# Tuning a minibinder against RNA polymerase subunit Rpo11

The target is Rpo11, a subunit of DNA-directed RNA polymerase, from an unclassified Candidatus Heimdallarchaeota archaeon. Its binding site is a largely hydrophobic surface formed by helices and strands, with polar and charged residues around the edge.

Target sequence: MKPMQIKVQAMEKNYIRFQVTEDPHTLFNLLRILTLEEDGVILAGYARDRTFEESLIFQIRTEGDIKPQDVLIKASRKLIENTEQFKKAFEDEYL

The starting design is a 63-residue minibinder that meets this site with its first and third helices.

Starting sequence: SPSTKEEVIEIIEEMIEKVGDKDPEKREKLEEILEKVEEIEDDPDNDEEFLKLLLKAKLVYFS

All structures are modelled, and each change in binding is judged from a prediction of the interface, not measured. Every candidate makes one mutation in the parent sequence, the best design up to that point.

## E7Y

Binder E7, in helix 1, rests against target I73 and forms a salt bridge with R77, close to the like-charged D70. With tyrosine here, the candidate is predicted to bind far worse. It has no reliable bound structure, but losing the salt bridge and adding bulk are plausible causes.

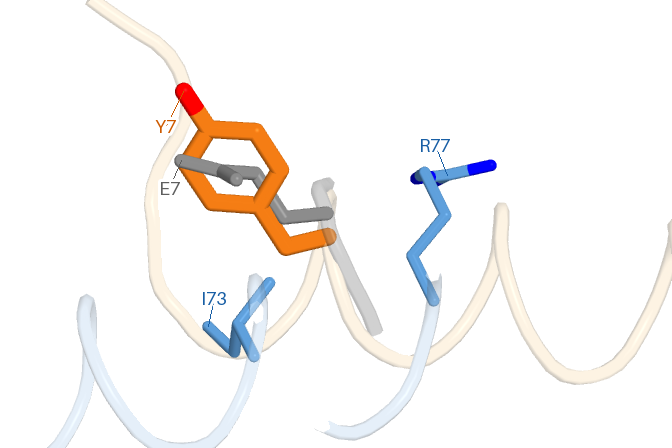
E7Y, with the old side chain in gray, the new one in orange, and target I73 and R77 in blue. The close-ups each come from a single predicted structure, whose polar contacts are dashed; the description keeps to bonds found in a majority of the models.

## E48L

In helix 3, binder E48 lies against the target's strand residues V8 and M11. Changing it to leucine gives worse predicted binding. The model cannot place this candidate with confidence, so the reason is unclear.

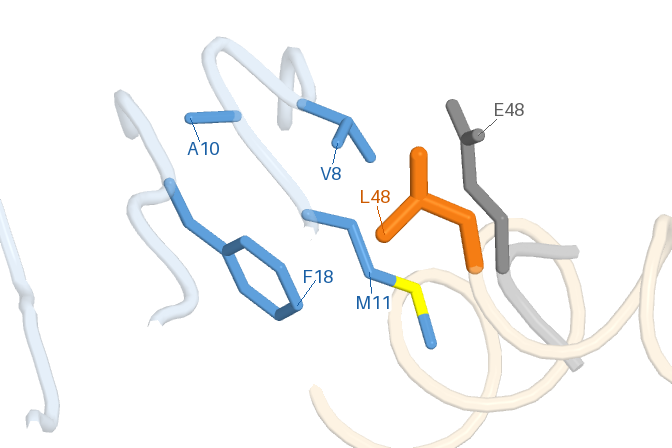
E48L beside target V8, A10, M11 and F18.

## K18E

This mutation reverses the charge of binder K18, a helix 1 residue touching target I80 and E84. The candidate is predicted to bind worse. Glutamate stays beside E84, where repulsion is likely, and both it and binder E14 lose contact with target I80.

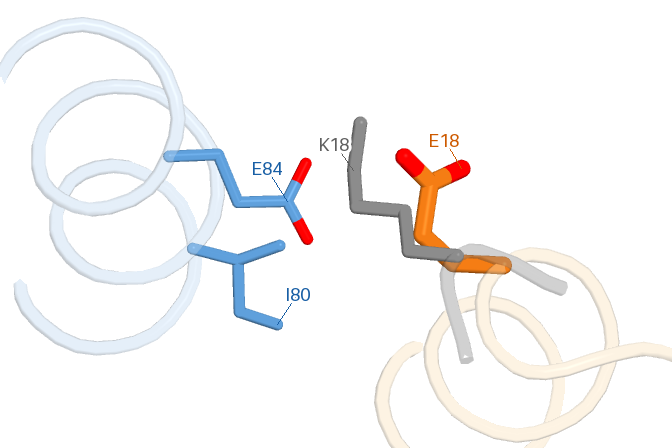
K18E with target I80 and E84.

## K18Y

Tyrosine now replaces the same lysine next to target I80 and E84. Predicted binding is again worse. The ring keeps both contacts and binder L51 gains target I73, but binder E14 loses I80. Both substitutions remove a positive charge near E84, which may explain the preference for lysine.

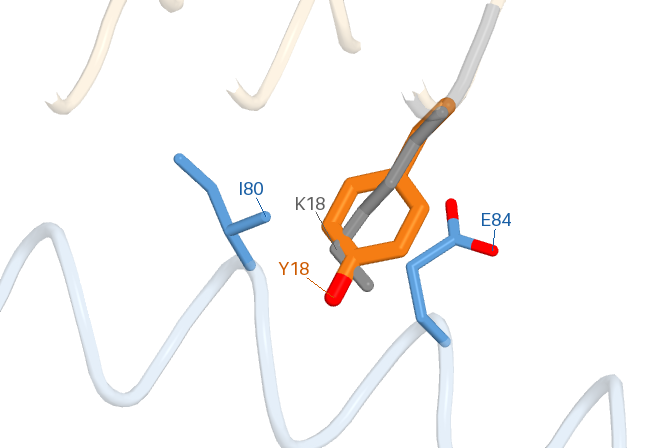
K18Y with target I80 and E84.

## L54W

Binder L54, in helix 3, only grazes target I73 and S76. A tryptophan version is predicted to bind far worse. No dependable pose emerges; perhaps the large ring does not fit a space shaped around leucine.

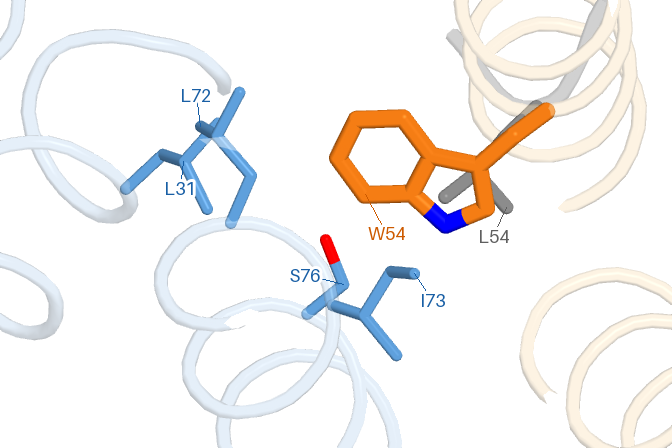
L54W among target L31, L72, I73 and S76.

## L54I

Isoleucine changes the branching, but not the size, of the same leucine near target I73 and S76. This candidate is predicted to bind worse. Only a faint contact with S76 remains. Leucine's shape may matter here, as may its greater tendency to form helices.

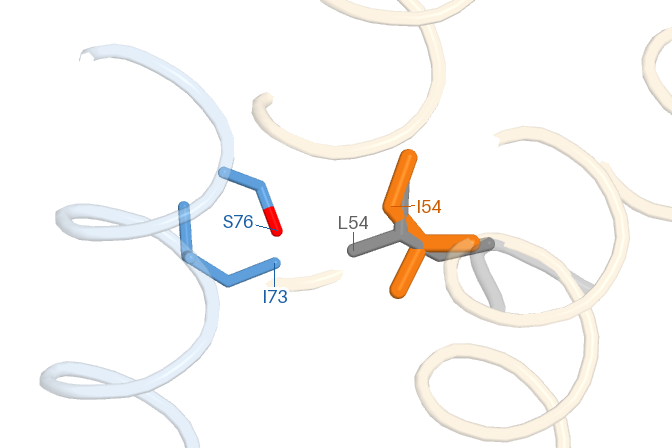
L54I near target I73 and S76.

## K52R

Binder K52, in helix 3, just brushes the target's strand residues I6 and V8. With arginine, the design is predicted to bind better, and it becomes the parent sequence. R52 settles against both residues, probably because its longer side chain and flat guanidinium group cover more of the strand.

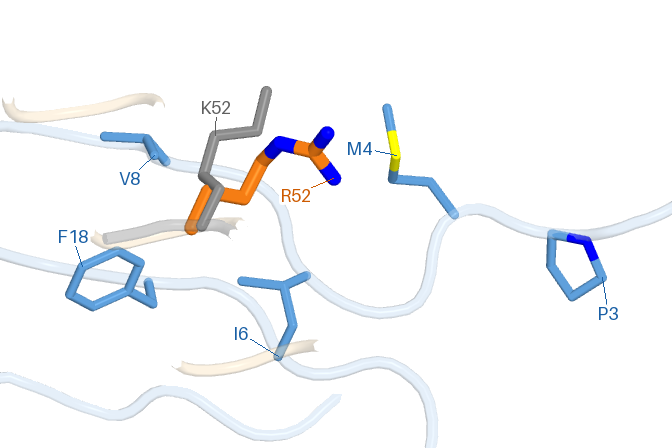
K52R with target P3, M4, I6, V8 and F18.

## E10Q

Glutamine removes the charge of binder E10, which forms a salt bridge from helix 1 to target R77. Predicted binding is about the same, so the parent sequence keeps E10. Q10 makes a hydrogen bond to R77, suggesting that a neutral polar partner is enough here.

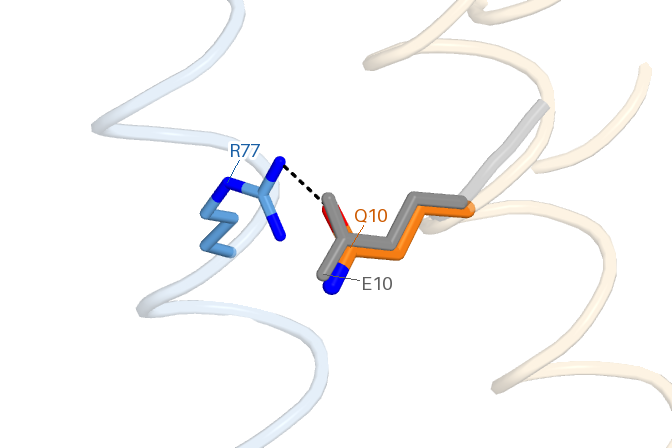
E10Q beside target R77.

## F62Q

Near the end of helix 3, binder F62 nestles against target L27, L79 and T83. Replacing it with glutamine makes predicted binding far worse. The pose is uncertain, but a polar amide is probably a poor substitute for a ring on this mostly nonpolar patch.

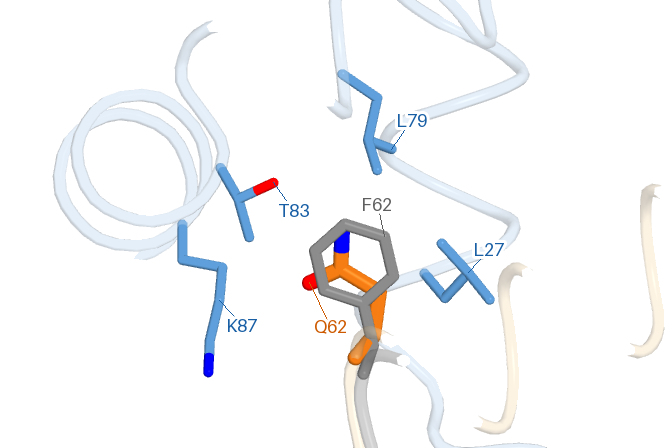
F62Q with target L27, L79, T83 and K87.

## E48W

Tryptophan takes the place of binder E48, against target V8 and M11. The candidate is predicted to bind worse. Both contacts persist, so they do not explain the result. Since leucine also loses ground, this position may prefer a polar tip despite its hydrophobic neighbours.

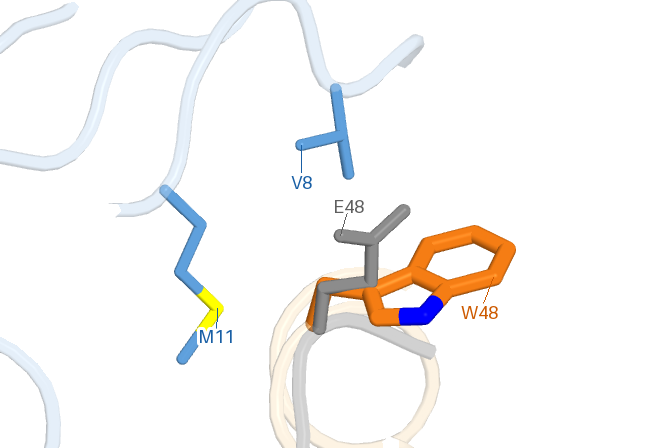
E48W beside target V8 and M11.

## F62P

Here proline replaces binder F62, the ring that meets target L27, L79 and T83. The result is far worse predicted binding, with no trustworthy pose. Proline likely gives up the ring's hydrophobic contact and may also distort the end of the helix.

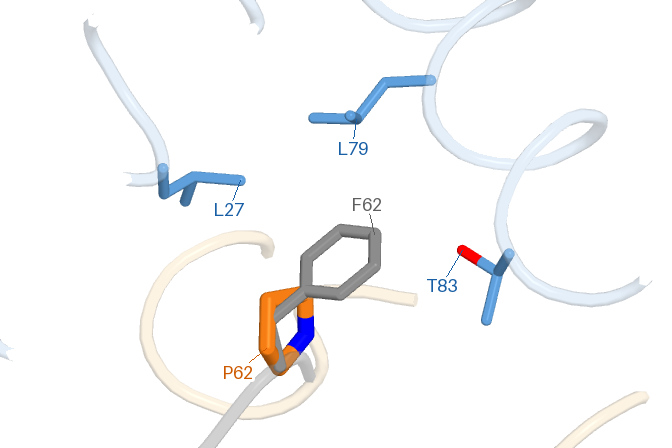
F62P laid onto the parent sequence's pose, with target L27, L79 and T83.

## D47E

Binder D47, in helix 3, makes marginal contact with target M11 and Q69. Lengthened to glutamate, it gives a candidate predicted to bind worse. E47 touches both residues more fully, while binder Y61 loses target T83 and binder E7 moves away from target D70. A local gain may therefore shift the binder unfavorably elsewhere.

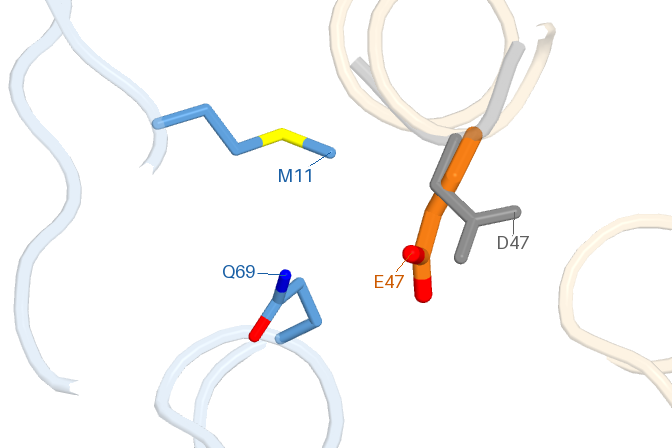
D47E with target M11 and Q69.

## E7D

Aspartate shortens binder E7, which touches target I73 and pairs with R77 near D70. The candidate is predicted to bind far better, and E7D joins K52R in the parent sequence. D7 keeps the same neighbours and the salt bridge, while binder I11 gains target I73 and binder D47 gains target Q69. The shorter acid may let the binder sit more snugly.

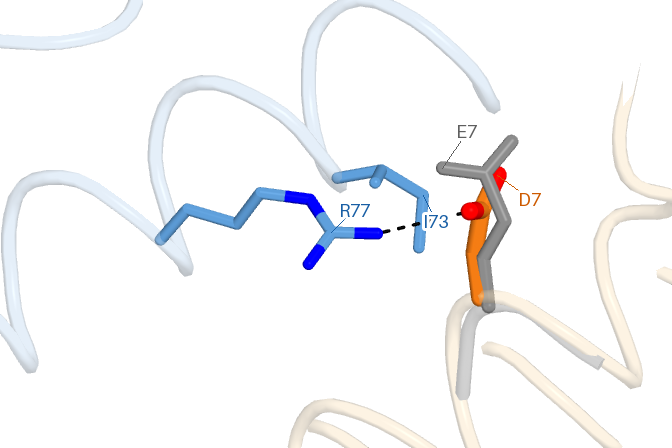
E7D with target I73 and R77.

## L59W

From helix 3, binder L59 contacts target Q5, I6, L27 and F28. Tryptophan at this position makes predicted binding far worse. The ring lies instead against target M4, D23 and P24, and binder D47 no longer rests on target Q69. It appears too large for the hydrophobic spot that leucine fills.

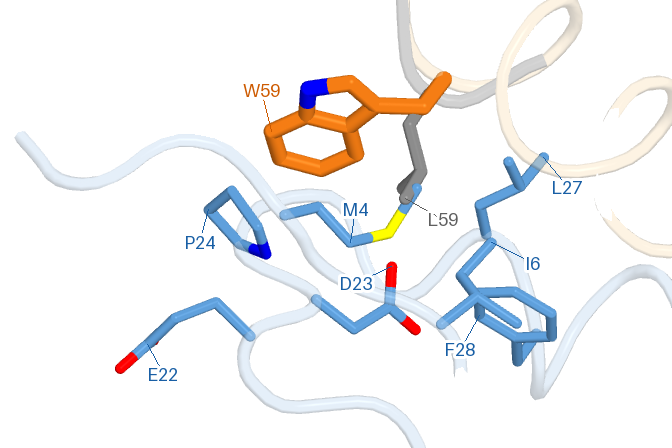
L59W among target M4, I6, D23, P24, L27 and F28.

## L55I

Binder L55, in the middle of helix 3, sits among target I6, F18, F28 and L72. The isoleucine candidate is predicted to bind far worse. Those contacts survive and binder L59 gains target M4, but binder D47 loses its contact and hydrogen bond with target Q69, and binder E48 loses target M11. Branching next to the backbone may nudge the helix out of position.

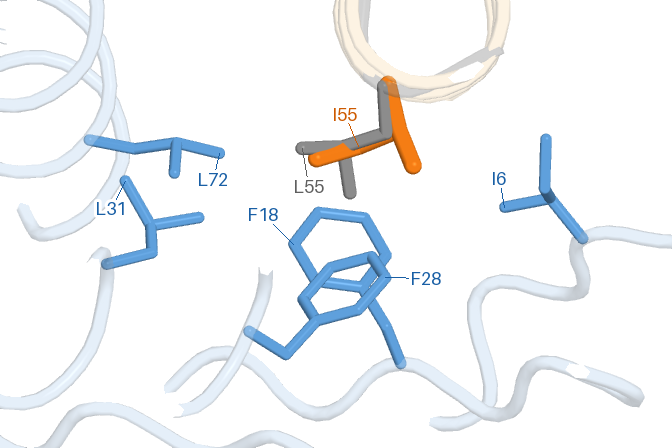
L55I among target I6, F18, F28, L31 and L72.

## F62L

Leucine replaces binder F62, which now touches target L27, L79, I80 and T83. This design is predicted to bind far worse. L62 reaches only L27 and L79, and contacts shift elsewhere, with binder R52 losing target V8. Taken with glutamine and proline, this suggests that the patch needs a broad hydrophobic side chain.

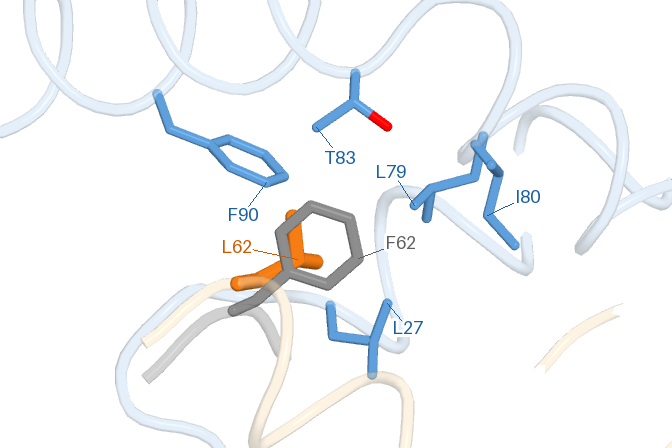
F62L with target L27, L79, I80, T83 and F90.

## L55M

Methionine replaces binder L55 amid target I6, F18, F28 and L72. The candidate is predicted to bind better and becomes the parent sequence. M55 gives up L72 but keeps the others and reaches target L31 and F58. Its flexible, unbranched chain probably extends into space that neither leucine nor isoleucine fills.

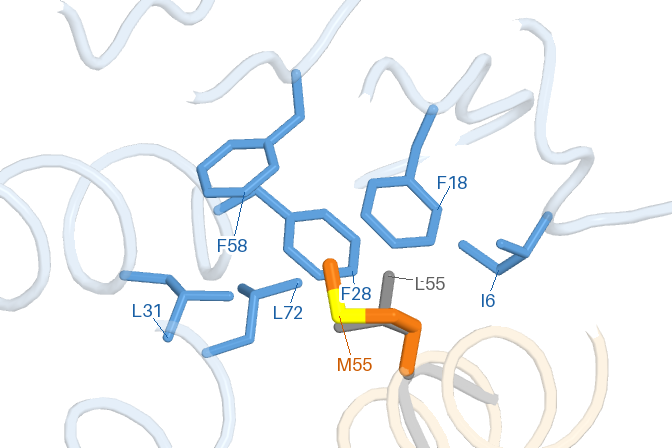
L55M among target I6, F18, F28, L31, F58 and L72.

## Y61F

Binder Y61, in helix 3, leans on target I80 and T83 and makes a hydrogen bond to T83. Phenylalanine leaves predicted binding essentially unchanged, so tyrosine stays. F61 retains only the I80 contact, implying that the ring matters more than the hydroxyl.

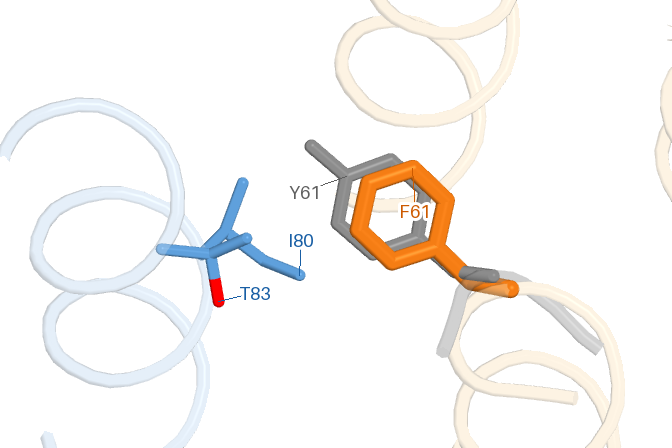
Y61F beside target I80 and T83.

## The final design

The best design carries E7D, K52R and L55M. It is predicted to bind far better than the starting design, and its interface is modelled with confidence.

Final sequence: SPSTKEDVIEIIEEMIEKVGDKDPEKREKLEEILEKVEEIEDDPDNDEEFLRLLMKAKLVYFS

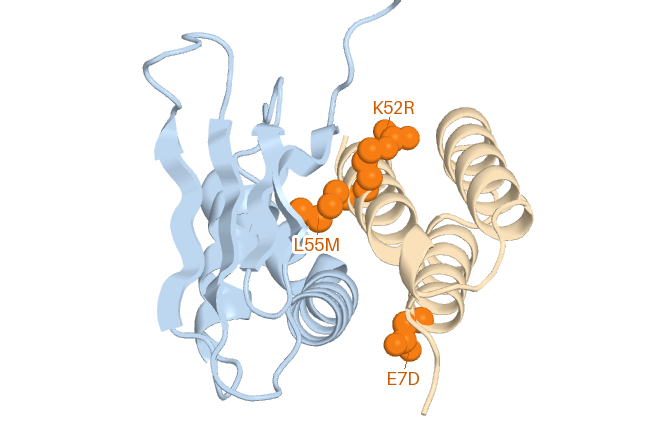
The final complex, with the target in pale blue, the binder in pale orange, and the E7D, K52R and L55M side chains as orange spheres.

## What Rpo11 wants from a binder

The predictions favor a hydrophobic face on binder helix 3, closely matched in shape to the site: flexible methionine at 55, leucine at 59, and phenylalanine at 62 against target L27, L79, I80 and T83. Binder L51 and K58 also contact the target, though neither is varied.

Around that face, they favor arginine at binder position 52 along the target's strand, a short acid at 7 facing target R77, and lysine at 18. The binder's D47, E48 and L54 fare better than the replacements tried, while position 10 tolerates a neutral amide and 61 a ring without its hydroxyl.

The changes to avoid are bulky aromatics at binder positions 7, 18, 48, 54 and 59, isoleucine at 54 or 55, an acid facing target E84, and smaller or polar residues at 62.